Reshaping a minibinder for a Natrinema MarR family protein

A phenylalanine sat on a helix of the target, a MarR family protein from Natrinema, with a proline, a serine and lysines beside it and a loop bearing leucines nearby. An 87-residue minibinder faced this surface with its second and third helices.

Target sequence: MSKKSEAESAASSTEEPRPLPEQRFHRLSDLSPSAKFVYKVLCDEGALTQDAITDRTLLPKRTVRYALAKLDQADLVEQRPCIRDARTQYYSPRPIERPDTE

Starting binder: SEDLFEEIIELLEKAPGGSSRVKKQAINIFRRFRDLIYFFYPPKGSNSKSVRKKVIEFVLDMLKELFPDHYEEFKKVLEEFIKELEQ

In silico complex, binder last:
Amino acid sequence: MSKKSEAESAASSTEEPRPLPEQRFHRLSDLSPSAKFVYKVLCDEGALTQDAITDRTLLPKRTVRYALAKLDQADLVEQRPCIRDARTQYYSPRPIERPDTE
Amino acid sequence: SEDLFEEIIELLEKAPGGSSRVKKQAINIFRRFRDLIYFFYPPKGSNSKSVRKKVIEFVLDMLKELFPDHYEEFKKVLEEFIKELEQ
Repeated sequence: MSKKSEAESAASSTEEPRPLPEQRFHRLSDLSPSAKFVYKVLCDEGALTQDAITDRTLLPKRTVRYALAKLDQADLVEQRPCIRDARTQYYSPRPIERPDTE
Repeated sequence: SEDLFEEIIELLEKAPGGSSRVKKQAINIFRRFRDLIYFFYPPKGSNSKSVRKKVIEFVLDMLKELFPDHYEEFKKVLEEFIKELEQ
């Protein structure tokens, strides 16, 4: 009845699997409101740079930076370099799913 | 209606004191959050007092993080709402 045994036993065809969408739901639910808001904006608008997220959320730049760091640590976002400028990172949300509740 | 989120917005709009600009900013951000809030705390079948308290606690956490200078005035309004719900 351990919470960790269910997702990890779903062995994938490659390396260690990323968290399942339901596990990501729990991770996001534990994060700060600003992190939740940043995640929501990414879901609505797709891949964005940190500056674009700041513009869309109207949050302070430092708050966005912390939120993205927390989202990345929780495996809630994917970070990819811009093809035209490798110094620029784009963030994309990884999917979540509310767990079934009886 | 049973839309708790809109009830909270109406309370924030009617709150005495404070800057109306800050209230409008807070309300605009809350409206952009609506789908995420409803994803965690769905309005359908979630009119229980415990779920409503959790939604209000989430709103208070947002206000504390995003509008710290005005948090106490928003808190007073929302705490009165919680008291009314508990009767």

Every structure and every effect on binding described here was computed, and none was measured. Each mutant was made from the best design so far, called the parent, and compared with it. A replacement was carried forward only where a new parent is noted.

1. The first mutant changed R to Q at position 32, in the binder's second helix, where the arginine rested against target F37. Binding-wise, the variant was predicted to be essentially unchanged. The glutamine also lay against F37, suggesting that this contact did not need a positive charge.

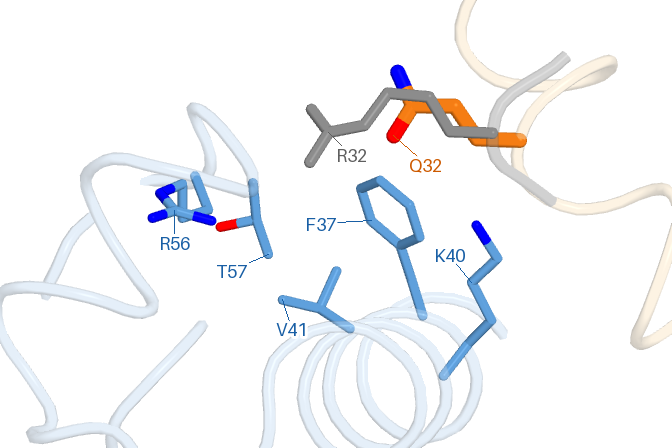
R to Q at position 32, with the old side chain in gray, the new one in orange, and target F37, K40, V41, R56 and T57 in blue. Dashes in these pictures mark polar contacts in a single prediction; some don't hold up in repeat predictions, and the text doesn't count them.

2. E to Q at position 65, in the third helix, replaced a glutamate that hydrogen-bonded to the backbone and side chain of target S34. Taken on its own, the replacement appeared to disfavor binding in the model. The glutamine kept the side-chain bond but lost the backbone bond, and the binder shifted, taking its F58 off target K36. A carboxylate can accept hydrogen bonds through either oxygen, which probably suited this spot better than an amide.

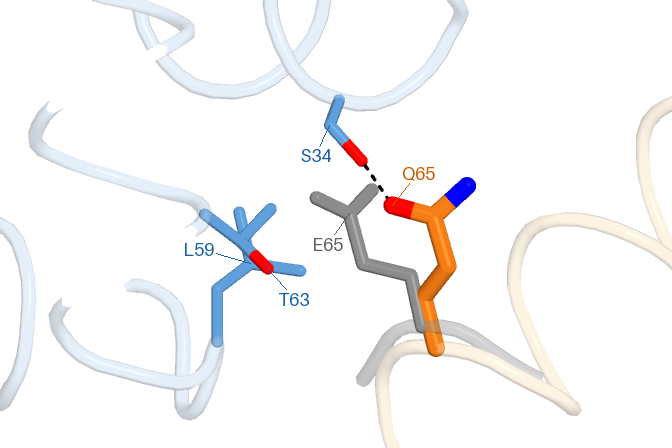
E to Q at position 65 near target S34, L59 and T63, with the old binder laid onto the new pose.

3. F to K at position 33 replaced a ring on the second helix that packed against target F37. After this replacement, the predicted affinity for the target was lower. The mutant could not be placed reliably, so its contacts are unknown. One plausible reason is the cost of burying a charge beside a nonpolar ring.

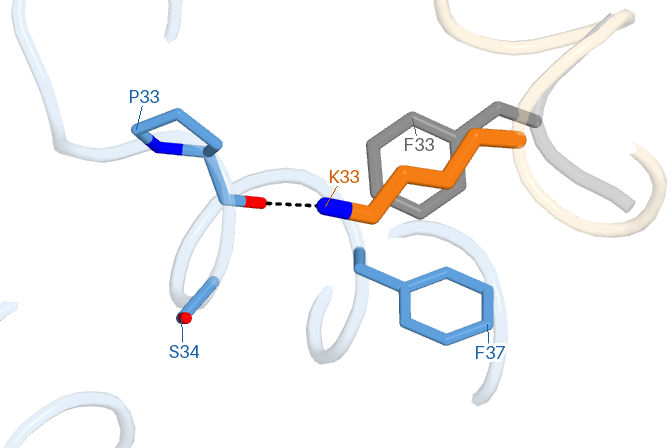
F to K at position 33, shown with target P33, S34 and F37.

4. F to A at position 33 exchanged the same ring, the neighbor of target F37, for a methyl group. The binder was now predicted to bind the target more readily, and this mutant became the parent. The alanine still touched F37. Binder M62 now reached that ring too, binder I29 met target L58, and binder R32 hydrogen-bonded to the backbone of target D55. A small nonpolar residue seems to have let the surrounding side chains settle in.

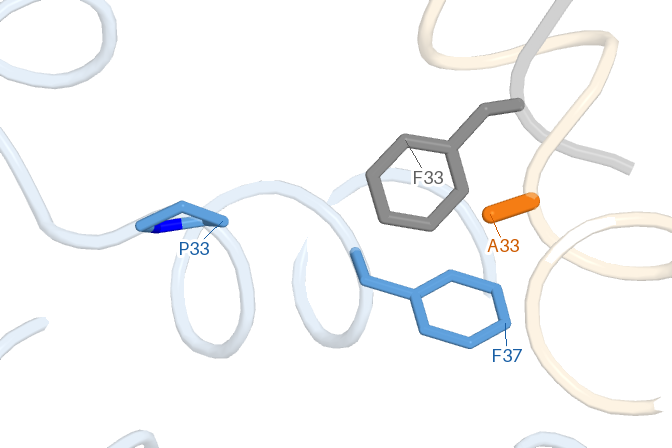
F to A at position 33 beside target P33 and F37.

5. M to F at position 62, in the third helix, replaced a methionine lying across target P33 and F37. In the model, the variant behaved as a binder roughly equivalent to the parent. The ring kept those partners and added target S34 and L59, while binder I29 also reached L59. There was apparently room for a larger hydrophobic residue, though the added contacts brought no clear benefit.

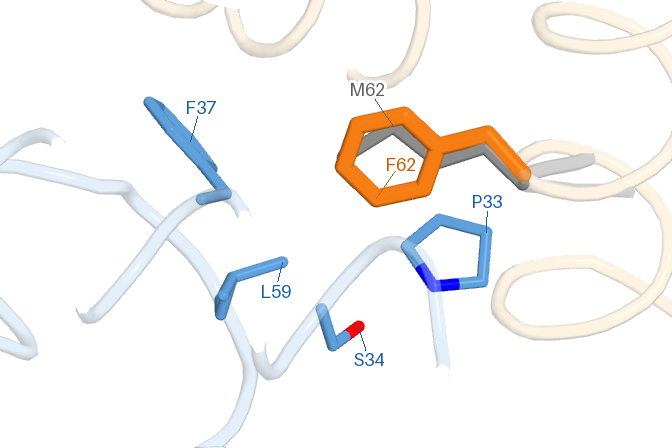
M to F at position 62 among target P33, S34, F37 and L59.

6. Q to L at position 25 altered a second-helix residue that had no lasting contact with the target. With this replacement, the binder was expected to bind far less tightly. The leucine found target L58, but the binder moved: its I29 and R32 left L58, and R32 traded its bond to the target D55 backbone for a salt bridge with target E45. The new leucine may have competed for L58 and drawn the helix into a poorer position.

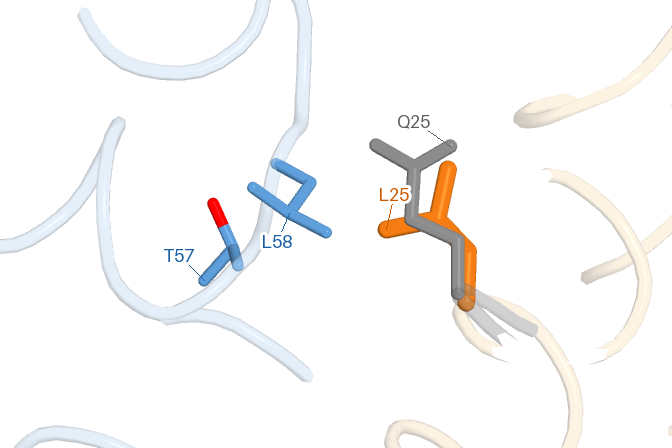
Q to L at position 25 near target T57 and L58, with the old binder laid onto the new pose.

7. I to L at position 29 moved the branch point of a second-helix side chain that leaned on target L58. Binding-wise, the variant was predicted to be impaired. The leucine met target F37 instead, while binder M62 lost that ring and binder R32 lost its bond to the target D55 backbone. Since the isomers are similarly hydrophobic, shape was the likely cause.

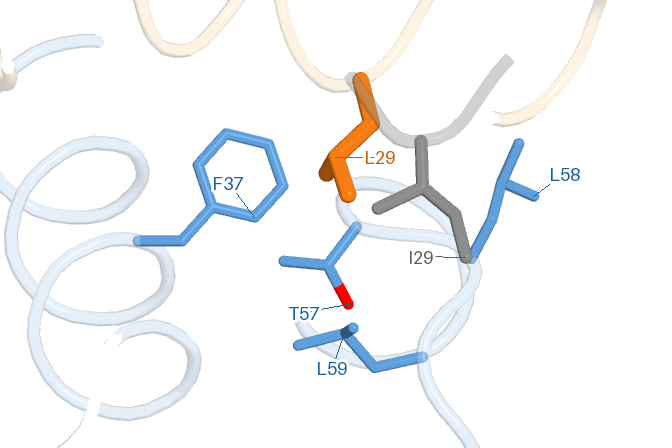
I to L at position 29, shown with target F37, T57, L58 and L59.

8. F to I at position 39 replaced a second-helix residue that contacted target F25, K40 and I96 and made a backbone hydrogen bond with target R98. Taken on its own, the replacement appeared to weaken predicted binding. The isoleucine only grazed F25, I96 and R98. A shorter, branched side chain probably could not span the surface that the flat ring had covered.

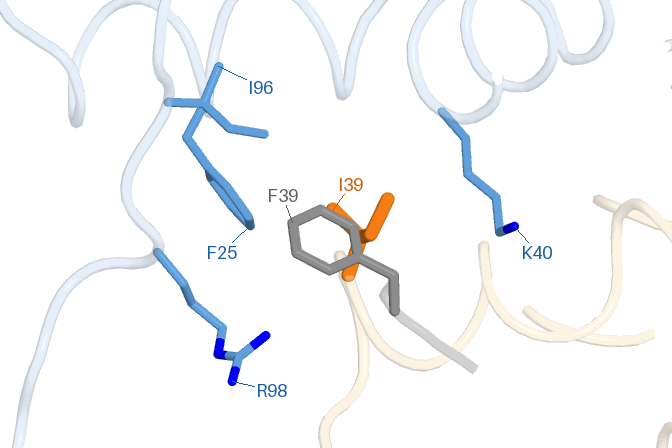
F to I at position 39 among target F25, K40, I96 and R98.

9. L to A at position 36 trimmed a second-helix leucine that sat against target K36, F37 and K40. Afterward, the computed affinity was much higher, and this mutant, with alanines at 33 and 36, became the parent. The new alanine still touched target F37 and K40. Binder F39 and F40 lost target F25, and F40 also lost target S29. Lost contacts do not explain such a gain, but the leucine may have been crowding the target helix.

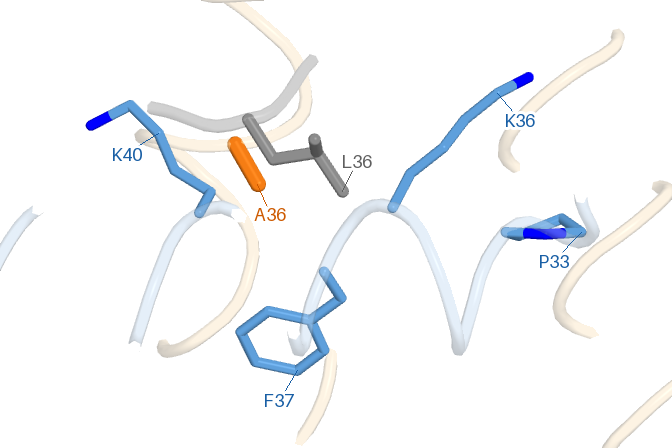
L to A at position 36 facing target P33, K36, F37 and K40.

10. M to F at position 62 came up again in the new parent, where the methionine still contacted target P33 and F37. The modelled variant behaved as a binder on a par with the parent. As before, the ring extended the contact to target S34 and L59. The position seemed to tolerate extra bulk whether binder residue 36 was leucine or alanine.

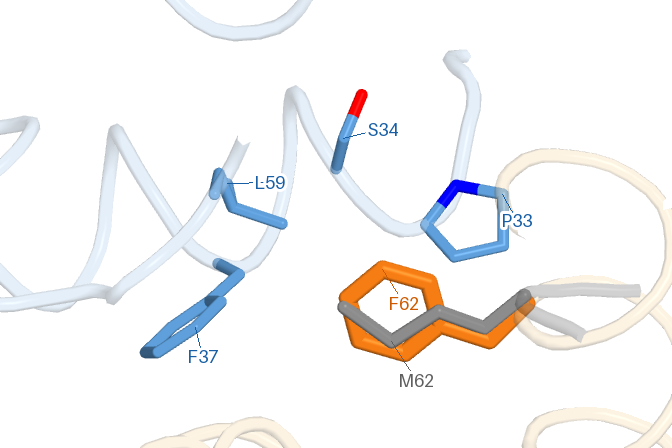
M to F at position 62, shown with target P33, S34, F37 and L59.

11. L to V at position 66 shortened a third-helix side chain nestled against target L59 and T63. With valine there, the binder was expected to bind much less tightly. The valine only brushed target L58 and L59, and the pose changed, with binder R32 leaving target D55 and L58 for E45. The leucine's reach probably helped keep the binder in register.

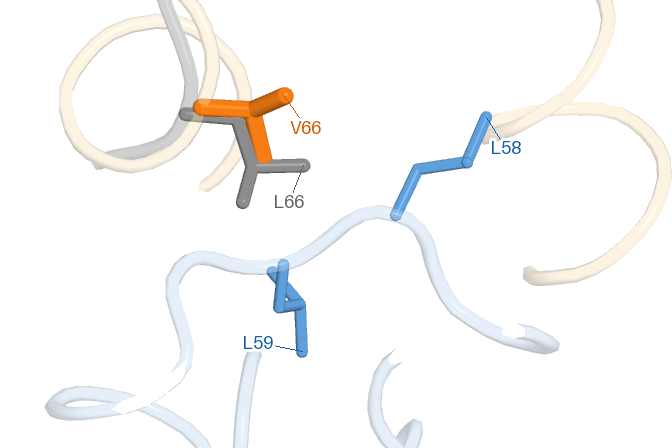
L to V at position 66 near target L58 and L59, with the old binder laid onto the new pose.

12. L to Q at position 66 put a polar amide where the leucine had met target L59 and T63. The binder was now predicted to bind far less readily. The glutamine turned to target L58, touching it and hydrogen-bonding to its backbone, and gave up the leucine's partners. Together with the valine result, this suggested a need for both length and nonpolar character.

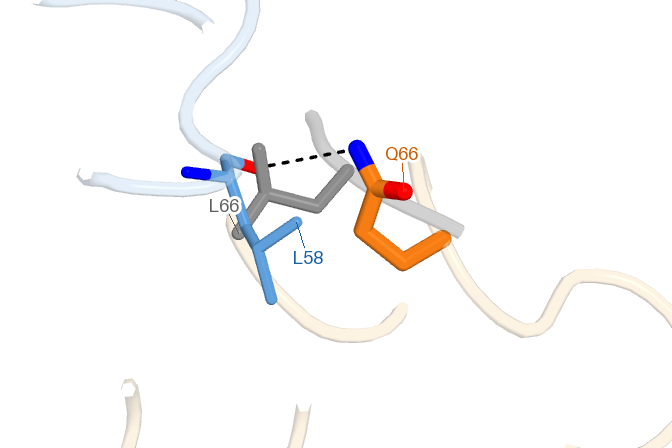
L to Q at position 66 beside target L58.

13. E to Q at position 65 was repeated in the current parent, whose glutamate still held the backbone and side chain of target S34. In the prediction, the variant behaved as a severely compromised binder. The glutamine left S34 altogether, lying against target P60 and hydrogen-bonding to target T63. The binder shifted, and its A36 came off target F37. The glutamate's bonds to S34 likely served as an anchor.

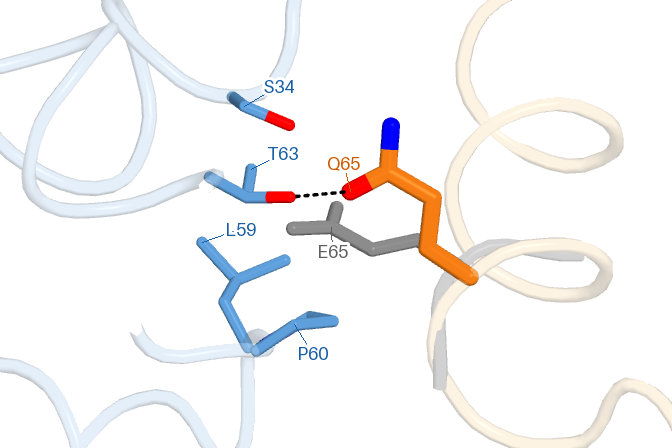
E to Q at position 65 near target S34, L59, P60 and T63, with the old binder laid onto the new pose.

14. F to A at position 40 removed a second-helix ring that rested on target L28 and K36. Binding-wise, the variant was predicted to be badly impaired. The alanine made only glancing contact with target K36 and R98, and a new contact between binder F39 and target Y39 did not compensate. Here the bulk probably did useful work, covering the leucine and the lysine's hydrocarbon stem.

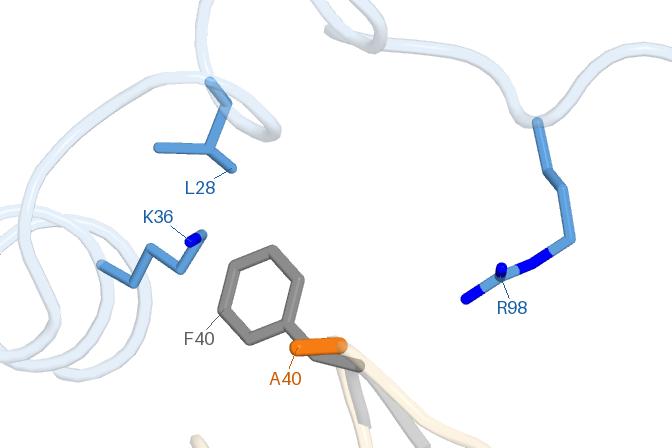
F to A at position 40, shown with target L28, K36 and R98.

15. I to K at position 29 introduced a charge where the isoleucine touched target L58. Taken on its own, the replacement appeared to strongly disfavor binding in the model. Yet the lysine still lay against L58, and binder Y41 gained a hydrogen bond to target K36, so the contacts leave the drop unexplained. A flexible, charged chain may be costly in a spot fitted to isoleucine's compact shape.

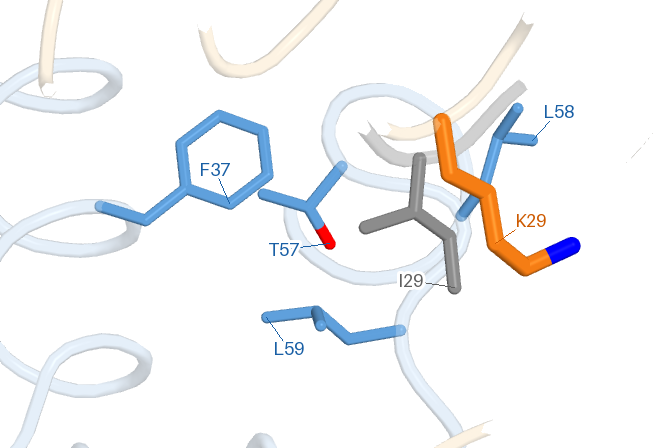
I to K at position 29 near target F37, T57, L58 and L59.

16. M to V at position 62 put a short, branched residue in place of the methionine spanning target P33 and F37. After this replacement, the predicted affinity was much lower. The valine merely skimmed target T57, L58 and L59. The binder had moved, with its E65 losing a hydrogen bond to target S34 and its F39 leaving target I96. Methionine and phenylalanine could both reach the target helix, whereas valine was probably too short.

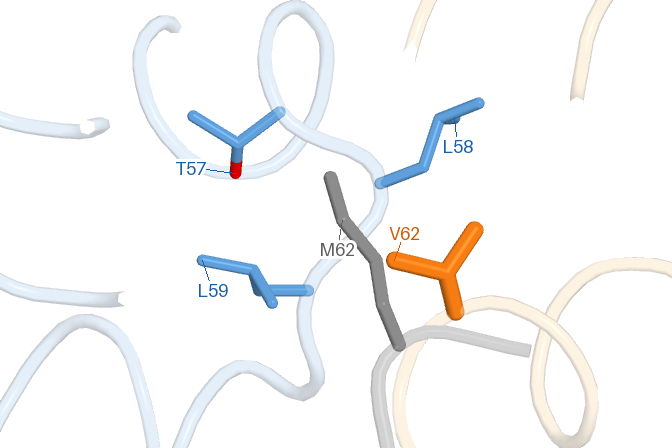
M to V at position 62 near target T57, L58 and L59, with the old binder laid onto the new pose.

17. R to M at position 32 replaced an arginine that by now contacted target F37 and L58 and hydrogen-bonded to the backbone of target D55 and R56. With methionine, the binder was expected to bind about as tightly. The new side chain lay against target T57 and L58 without those hydrogen bonds. Either the bonds contributed little, or nonpolar packing made up for them.

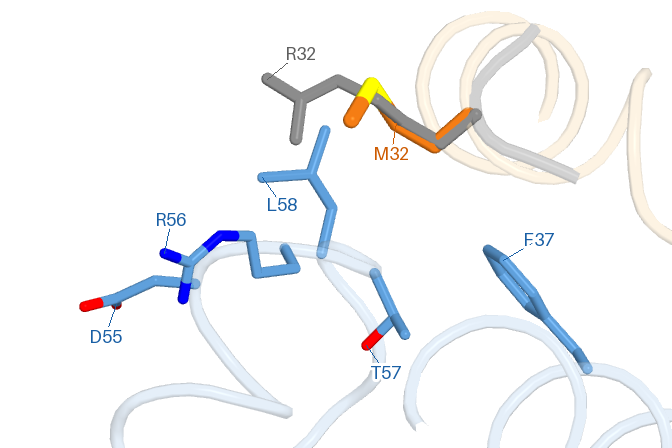
R to M at position 32 among target F37, D55, R56, T57 and L58.

The best design overall was mutant 9, carrying F to A at position 33 and L to A at position 36. It was predicted to bind far better than the starting design, and its interface was modelled with confidence.

Final binder: SEDLFEEIIELLEKAPGGSSRVKKQAINIFRRARDAIYFFYPPKGSNSKSVRKKVIEFVLDMLKELFPDHYEEFKKVLEEFIKELEQ

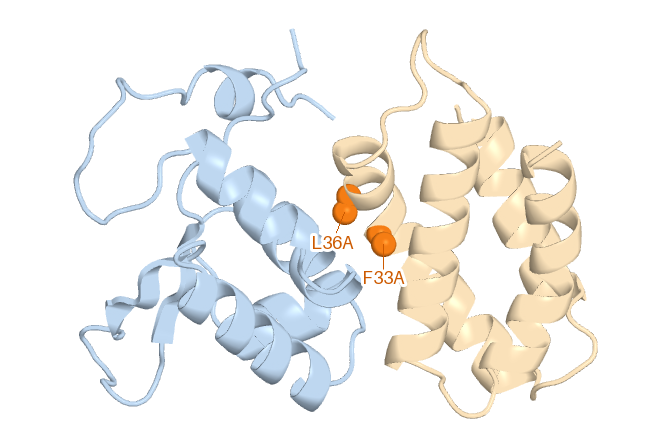
The final complex, with the target in pale blue, the binder in pale orange, and side chains that differ from the start as orange spheres.

The predictions favor small nonpolar residues opposite target F37, with larger hydrophobic residues around them. On the binder's second helix, that means alanine at 33 and 36, isoleucine at 29 against target L58, phenylalanine at 39 against target K40 and I96, and phenylalanine at 40 against target L28 and K36. On the third helix, they favor methionine or phenylalanine at 62 over target P33 and F37, glutamate at 65 to hydrogen-bond with target S34, and leucine at 66 against target L59 and T63. Binder position 32 looks permissive, having accepted glutamine in one parent and methionine in another.

The same predictions argue against lysine at binder positions 29 and 33, leucine at 25 and 29, glutamine at 65 and 66, and shorter side chains at 39, 40, 62 and 66. Every mutant seen to shift the pose fared worse despite making new contacts, so the modelled target appears to reward a close fit around its F37, with the surrounding anchors left in place.